Mutations in a minibinder against a PemK/MazF family toxin

The starting design was a 67-residue minibinder that lay with two helices against its target, a type II toxin-antitoxin system PemK/MazF family toxin from Nitrobacteraceae. All structures and outcomes described here were computed by structure prediction, and none was measured in a laboratory.

Target sequence: MRAGDYVRCNFPFREVAGPGPSAHIVICIGTGRVADRAYAVVVYTSSRVSFEGSRRPRQQLYVDQPQAGLLGQKKPFVIDASRVARLPINRDYFPDLRDGSVPTRGQDPRCARAVVDRIRDLIAEGFVVVPVDLTTPPKSSG

Starting binder sequence: MTEIQKKVKEELRNFADSLFKKAEREAKEKGGDEDEFFFLFLALYAENKEKYRELLKKYQKEFAKKQ

Modelled complex:
Amino acid sequence: MRAGDYVRCNFPFREVAGPGPSAHIVICIGTGRVADRAYAVVVYTSSRVSFEGSRRPRQQLYVDQPQAGLLGQKKPFVIDASRVARLPINRDYFPDLRDGSVPTRGQDPRCARAVVDRIRDLIAEGFVVVPVDLTTPPKSSG
Amino acid sequence: MTEIQKKVKEELRNFADSLFKKAEREAKEKGGDEDEFFFLFLALYAENKEKYRELLKKYQKEFAKKQ
């Protein structure tokens, strides 16, 4: 898994610790290791595209229909740059993980870079971005 | 925009830019690539959450008074 990969992920809900109840497509924007465990930084995507007016939420990056089509999607979608998680690369969070590799649903490195730049700008402009960060090991499994 | 509002906005921008620059340096020292850079940025951002909250409160106070 590398930046630009679209993968299925049990992306956590804000109010629930741990993997979400169903898989969603996310875009990877980075990877790293903490204490010899591999982690990915992923950002939530949604098929709920607002068609209202000129006020698209500034945390959303719009993927239009031609670009979505290159990824095998029939409709446009958004990337929510405010929904960021650092997750262990394991089957709890990446259900398609096989032989140390997570199959991609598409690749768009330029989009991953745009998401990174958007997150920086959101933080710099006072938009609250609170990542779900699971790289701090739980001291005891509860 | 008032002088206070300009200063608060600049402080918030400097906070974000300084973390980016620090992540760049750490990734370069490790010989890391672009994937490692952003991973380190998020770690630094999380470690500095209290300072960000202080700046954000200051920003919200100054900009919420007069819209």

The binder's first helix rested along a target helix, with Leu12, Phe15, Ala16 and Phe20 covering target Val116, Arg120, Ile123 and Ala124. On its second helix, Phe38, Phe39 and Leu42 met the target's strands around Val41, while Tyr45, Tyr52 and Leu56 followed the target loop from Gly126 to Pro131. Binder Arg13 and Glu34 formed salt bridges with target Asp121 and Arg113, respectively. Each variant was made from, and compared with, the best design so far, termed the reference.

(1) Phe20→Asp + Phe38→Ile gave a predicted loss. Binder Phe20 had covered target Val116 and Arg120, and Phe38 had lain among target Ile29, Val41, Val116 and Ile119. The variant could not be placed reliably. Removing both rings probably left this largely nonpolar surface poorly covered, although either mutation could have been responsible.

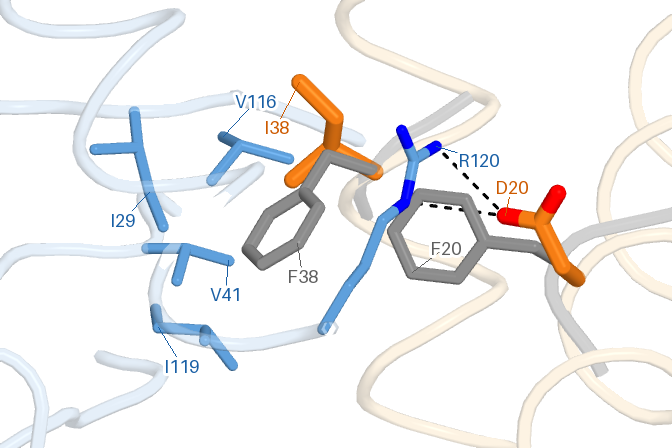
Phe38→Ile and Phe20→Asp near target Ile29, Val41, Val116, Ile119 and Arg120, with old side chains gray, new ones orange and target residues blue. Here and below, any dashes link polar atoms that lie close in one sampled model; the discussion ignores those that don't recur across predictions.

(2) With Phe20→Ser + Glu34→Gln, predicted binding was much weaker, and the binder's position became uncertain. Serine is too small to replace the ring over target Val116 and Arg120, and glutamine lacks the charge with which Glu34 had paired with target Arg113. Both changes plausibly contributed.

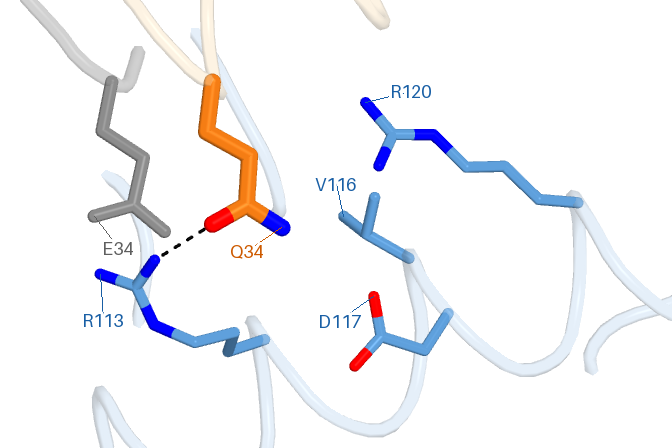
Glu34→Gln with target Arg113, Val116, Asp117 and Arg120.

(3) Phe39→Pro + Ala43→Ile + Lys49→Arg + Tyr52→Arg produced a large predicted loss, with no well-defined complex. Binder Phe39 had spread across target Thr31, Gly32, Val34, Tyr39, Val41 and Arg86. Tyr52 had touched target Ile123 and hydrogen-bonded to the backbone of target Phe127, whereas Ala43 and Lys49 had made little contact. Proline was a likely culprit, since it removes a broad contact and tends to disrupt helices, but it was not tested alone.

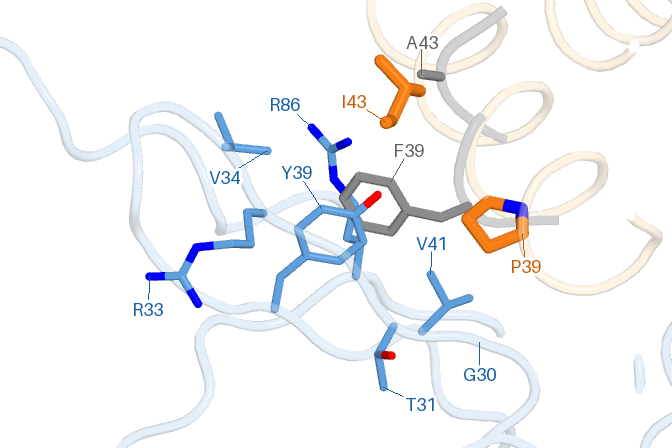
Phe39→Pro and Ala43→Ile beside target Thr31, Val34, Tyr39, Val41 and Arg86.

(4) Phe38→His + Tyr45→Phe greatly improved predicted binding, and this variant became the reference. Binder His38 stayed against target Ile29 and Val116, gave up Val41 and Ile119, reached Arg113, and hydrogen-bonded to the Ile29 backbone. Histidine may suit this site because it offers a flat ring that can also satisfy a backbone polar group. Phe45 retained the contacts with target Ile123, Val129 and Pro131 but lost the tyrosine's hydrogen bond to the Val129 backbone. Elsewhere, binder Asp17 gained a salt bridge with target Arg120 and Asp35 met target Ala3, while Phe20 left target Val116 and Phe41 left target Ile123. The gain could not be divided between the two mutations.

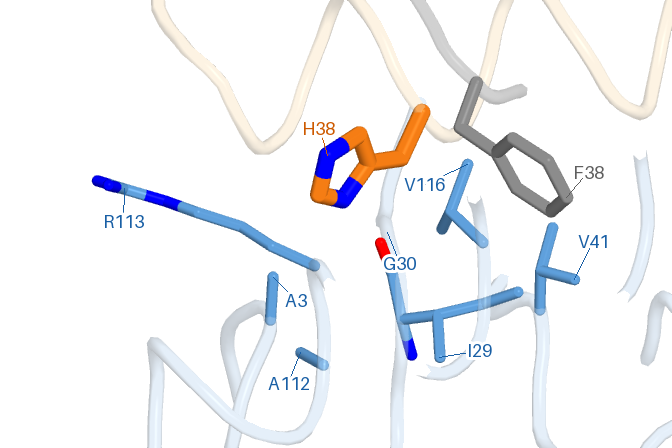
Phe38→His among target Ile29, Gly30, Val41, Arg113 and Val116.

(5) Predicted binding was sharply reduced by Phe20→Asp + Leu42→Glu, and no dependable arrangement emerged. Binder Leu42 had occupied a hydrophobic patch formed by target Ile29, Val41 and Val84, where burying a carboxylate would probably be costly. The variant also lacked the Phe20 ring against target Arg120.

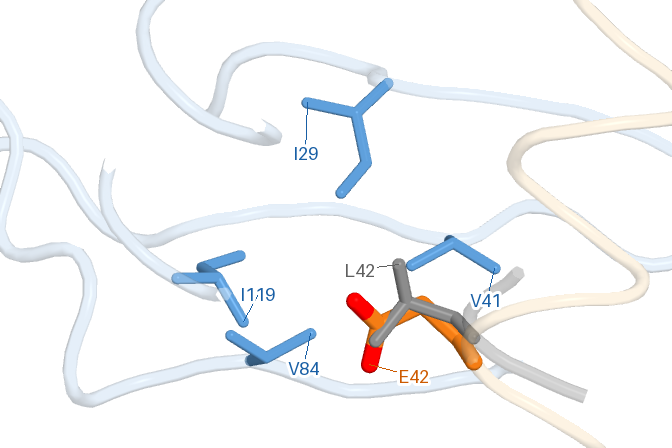
Leu42→Glu facing target Ile29, Val41, Val84 and Ile119.

(6) Asp35→Tyr + Tyr52→Val led to a large predicted loss. In the reference, binder Asp35 fitted against target Arg2, Ala3, Gly30 and Thr31, hydrogen-bonding to the Ala3 backbone and to both the backbone and side chain of Thr31. The variant's placement was unresolved. Tyrosine may have been too bulky for this polar niche, and valine at position 52 too short to reach target Ile123.

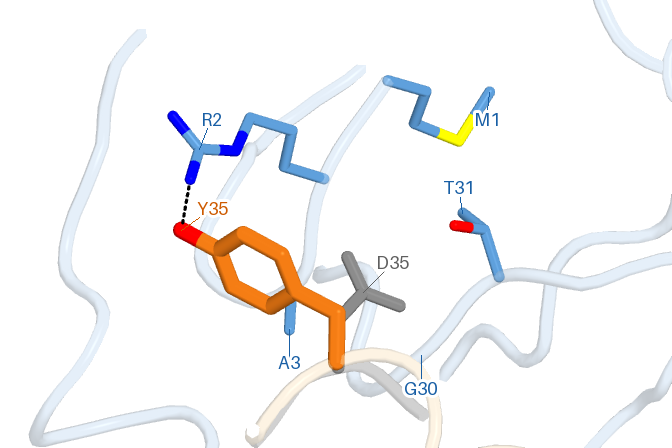
Asp35→Tyr next to target Arg2, Ala3, Gly30 and Thr31.

(7) For Phe41→Trp + Ala46→Ile, predicted binding was weaker. Binder Trp41 added target Ile119 to the existing contacts with Val116 and Arg120, and Ile46 touched target Pro131 as well as Asp133. However, binder Leu42 lost target Ile29 and Phe45 lost target Val129. The larger side chains may have shifted the helix, but with other contacts also gained, the cause remained unclear.

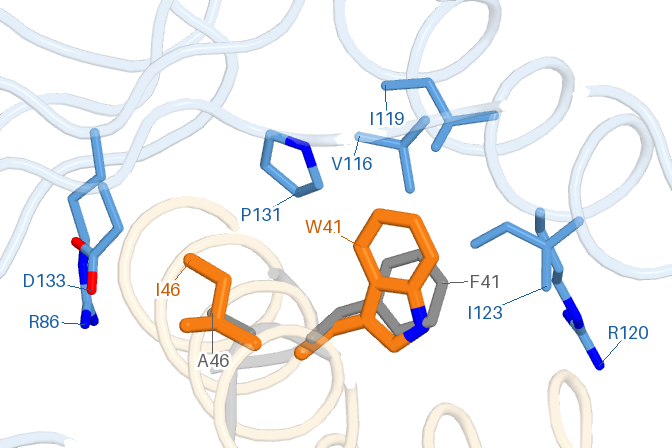
Phe41→Trp and Ala46→Ile with target Val116, Ile119, Arg120, Pro131 and Asp133.

(8) Ala16→Glu alone made predicted binding much weaker and left the binder without a settled position. The alanine methyl group had sat directly against target Ile123 and Ala124. This close, nonpolar meeting of helices apparently had no room for a long, charged side chain.

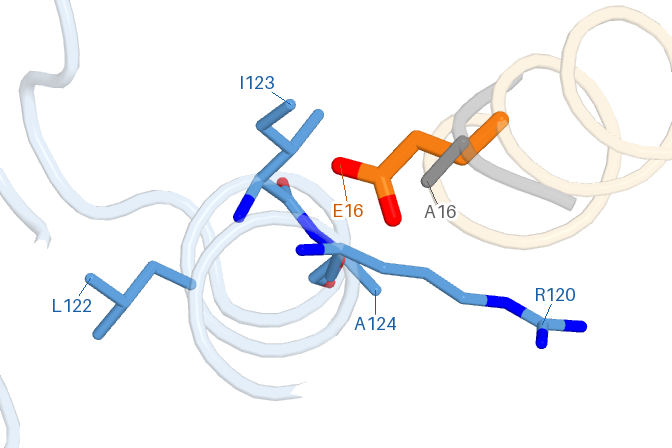
Ala16→Glu, with the variant laid onto the earlier design's pose, near target Arg120, Ile123 and Ala124.

(9) A large predicted loss followed Ala16→Phe + Phe20→Tyr + Phe41→Leu + Tyr52→Phe. No reliable complex was obtained. Together with variant 8, this suggested that bulk at binder position 16 collides with target Ile123 and Ala124 whether or not it is charged. The changes at positions 20 and 41, both next to target Arg120, and at position 52 could also have mattered.

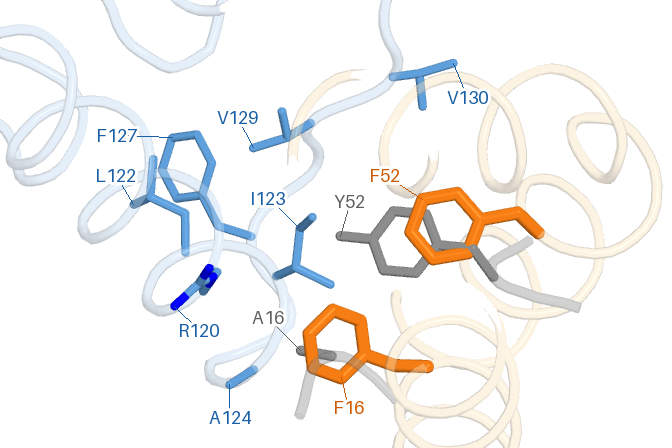
Tyr52→Phe and Ala16→Phe with target Arg120, Ile123, Ala124, Phe127 and Val129.

(10) Tyr52→Phe by itself left predicted binding essentially unchanged, and the reference was kept. The ring still met target Ile123, although the hydrogen bond to the target Phe127 backbone disappeared. The hydroxyl therefore seemed dispensable, making this mutation an unlikely cause of the loss in variant 9.

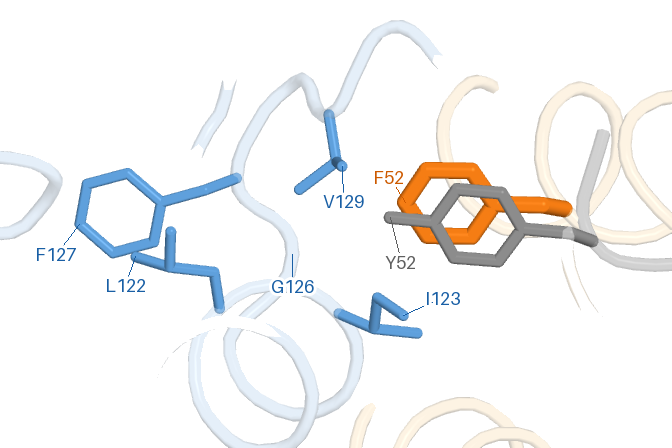
Tyr52→Phe beside target Ile123, Gly126, Phe127 and Val129.

(11) Lys49→Tyr gave a predicted gain and was carried forward in a new reference. Binder Lys49 had only grazed target Pro131, whereas the tyrosine lay against both Val130 and Pro131, and binder Ala46 now reached Pro131 too. Aromatic rings stack well on proline, which probably explained the benefit. The gain came despite binder His38 and Leu42 losing side-chain packing with target Ile29, and Phe39 with target Gly30.

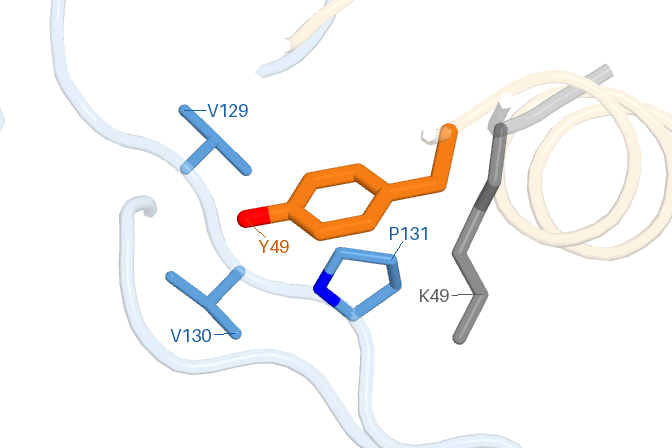
Lys49→Tyr against target Val129, Val130 and Pro131.

(12) With Leu12→Met, predicted binding was reduced. The methionine kept the leucine's contact with target Ala124 and extended to Gly126. Binder Phe39 and Leu42 also regained target Gly30 and Ile29, respectively, so the contacts did not explain the loss.

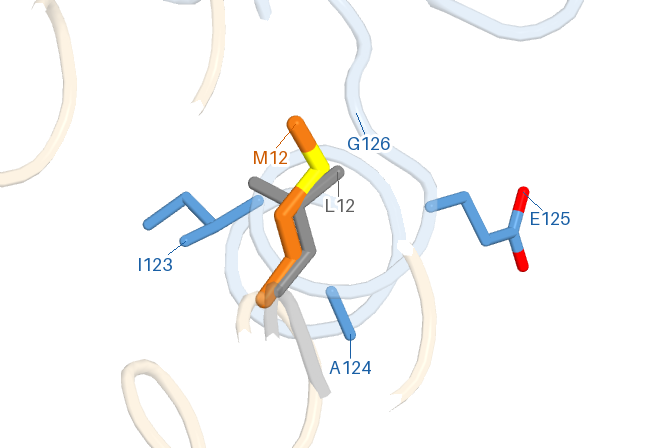
Leu12→Met near target Ile123, Ala124, Glu125 and Gly126.

(13) Phe41→Glu + Tyr52→Phe caused a large predicted loss, and the binder could not be positioned with any certainty. Because Tyr52→Phe had been neutral in the previous reference, the glutamate was the likelier cause. Binder Phe41 had covered target Val116 and Arg120, and a possible charge pair with that arginine apparently could not replace the ring.

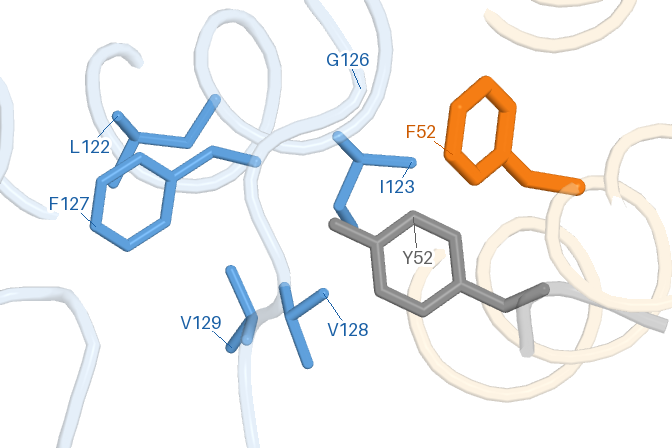
Tyr52→Phe with target Ile123, Phe127, Val128 and Val129.

(14) Predicted binding was far weaker with Phe39→Leu + Ala43→Gln. Binder Leu39 held only target Gly32 and Val41, giving up Thr31, Val34, Tyr39 and Arg86, while Gln43 merely brushed target Val34 and Arg86. The shrunken contact suggested that this broad surface calls for an aromatic ring, although position 43 had changed here as it had in variant 3.

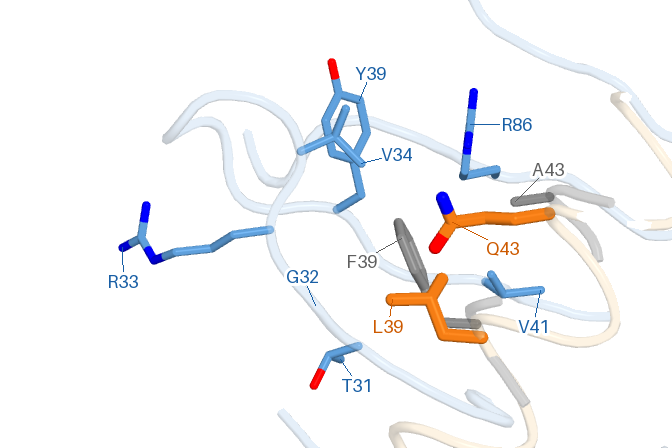
Phe39→Leu and Ala43→Gln over target Gly32, Val34, Tyr39, Val41 and Arg86.

(15) Ile4→Ala + Leu42→Phe + Ala46→Val + Gln67→Asn strengthened predicted binding, and all four were adopted into the reference. Binder Leu42 had touched target Val41 and Val84, and Phe42 extended this to Ala85, Arg86, Pro131 and Asp133, spanning strands and loop. Val46 kept the alanine's contacts with target Pro131 and Asp133, and positions 4 and 67 had no lasting contact before or after. Binder His38 and Phe39 also recovered target Ile29 and Gly30, respectively. Fuller hydrophobic coverage by Phe42 was the most plausible explanation, though no variant isolated it.

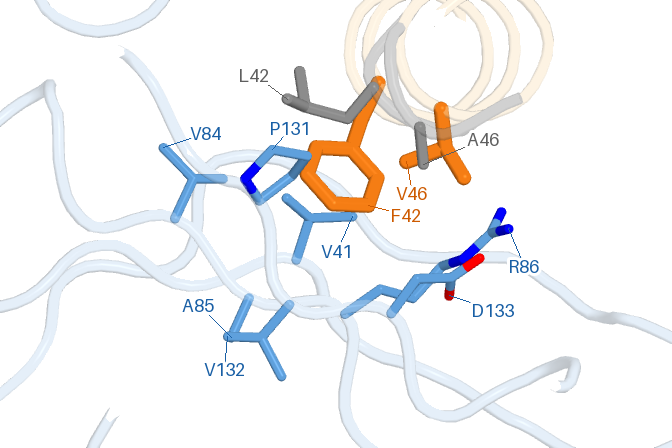
Leu42→Phe and Ala46→Val among target Val41, Val84, Ala85, Arg86, Pro131 and Asp133.

(16) Asp35→Ser + Tyr59→His made no appreciable difference to predicted binding and was not retained. Binder Ser35 preserved the hydrogen bonds to target Thr31 but lost the other contacts of aspartate. His59 still touched target Gly126, without the tyrosine's hydrogen bond to the Glu125 backbone. A small polar residue thus appeared sufficient at position 35.

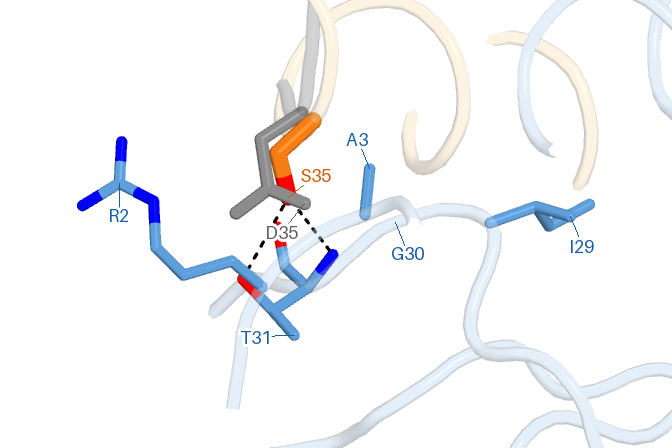
Asp35→Ser beside target Arg2, Ala3, Gly30 and Thr31.

The best design overall was variant 15, which carried Ile4→Ala + Phe38→His + Leu42→Phe + Tyr45→Phe + Ala46→Val + Lys49→Tyr + Gln67→Asn. Its interface was modelled with confidence, and its predicted binding was far stronger than that of the starting design.

Final binder sequence: MTEAQKKVKEELRNFADSLFKKAEREAKEKGGDEDEFHFLFFALFVENYEKYRELLKKYQKEFAKKN

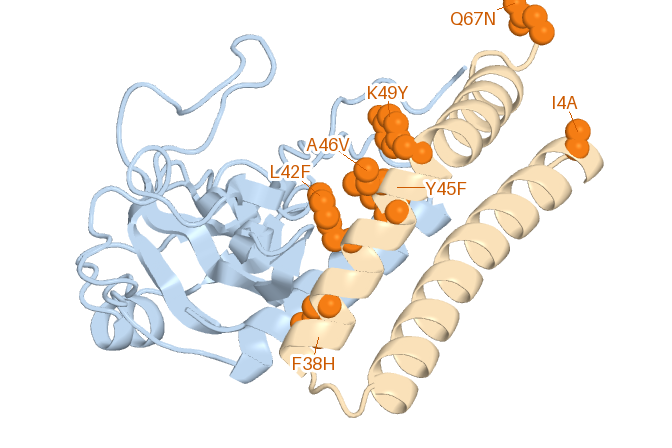
The final complex, with the target pale blue, the binder pale orange and side chains that differ from the start as orange spheres.

Overall, the predictions favored aromatic coverage of this target by the binder's second helix: Phe39 and Phe42 on the strands around target Val41 and Arg86, Phe41 over target Val116 and Arg120, and Phe45 and Tyr49 at target Pro131. Position 52 accepted either tyrosine or phenylalanine against target Ile123. Polar groups fitted where they had partners, with His38 at the target Ile29 backbone, aspartate or serine at position 35 beside target Thr31, and Arg13, Asp17 and Glu34 opposite target Asp121, Arg120 and Arg113. On the first helix, the predictions favored a small Ala16, leucine over methionine at position 12, and keeping Phe20. They disfavored bulk at positions 16 and 35, acidic residues in place of the hydrophobic ones at 20, 41 and 42, and loss of the ring at 39, although among these only the cost of enlarging Ala16 was shown by a single mutation.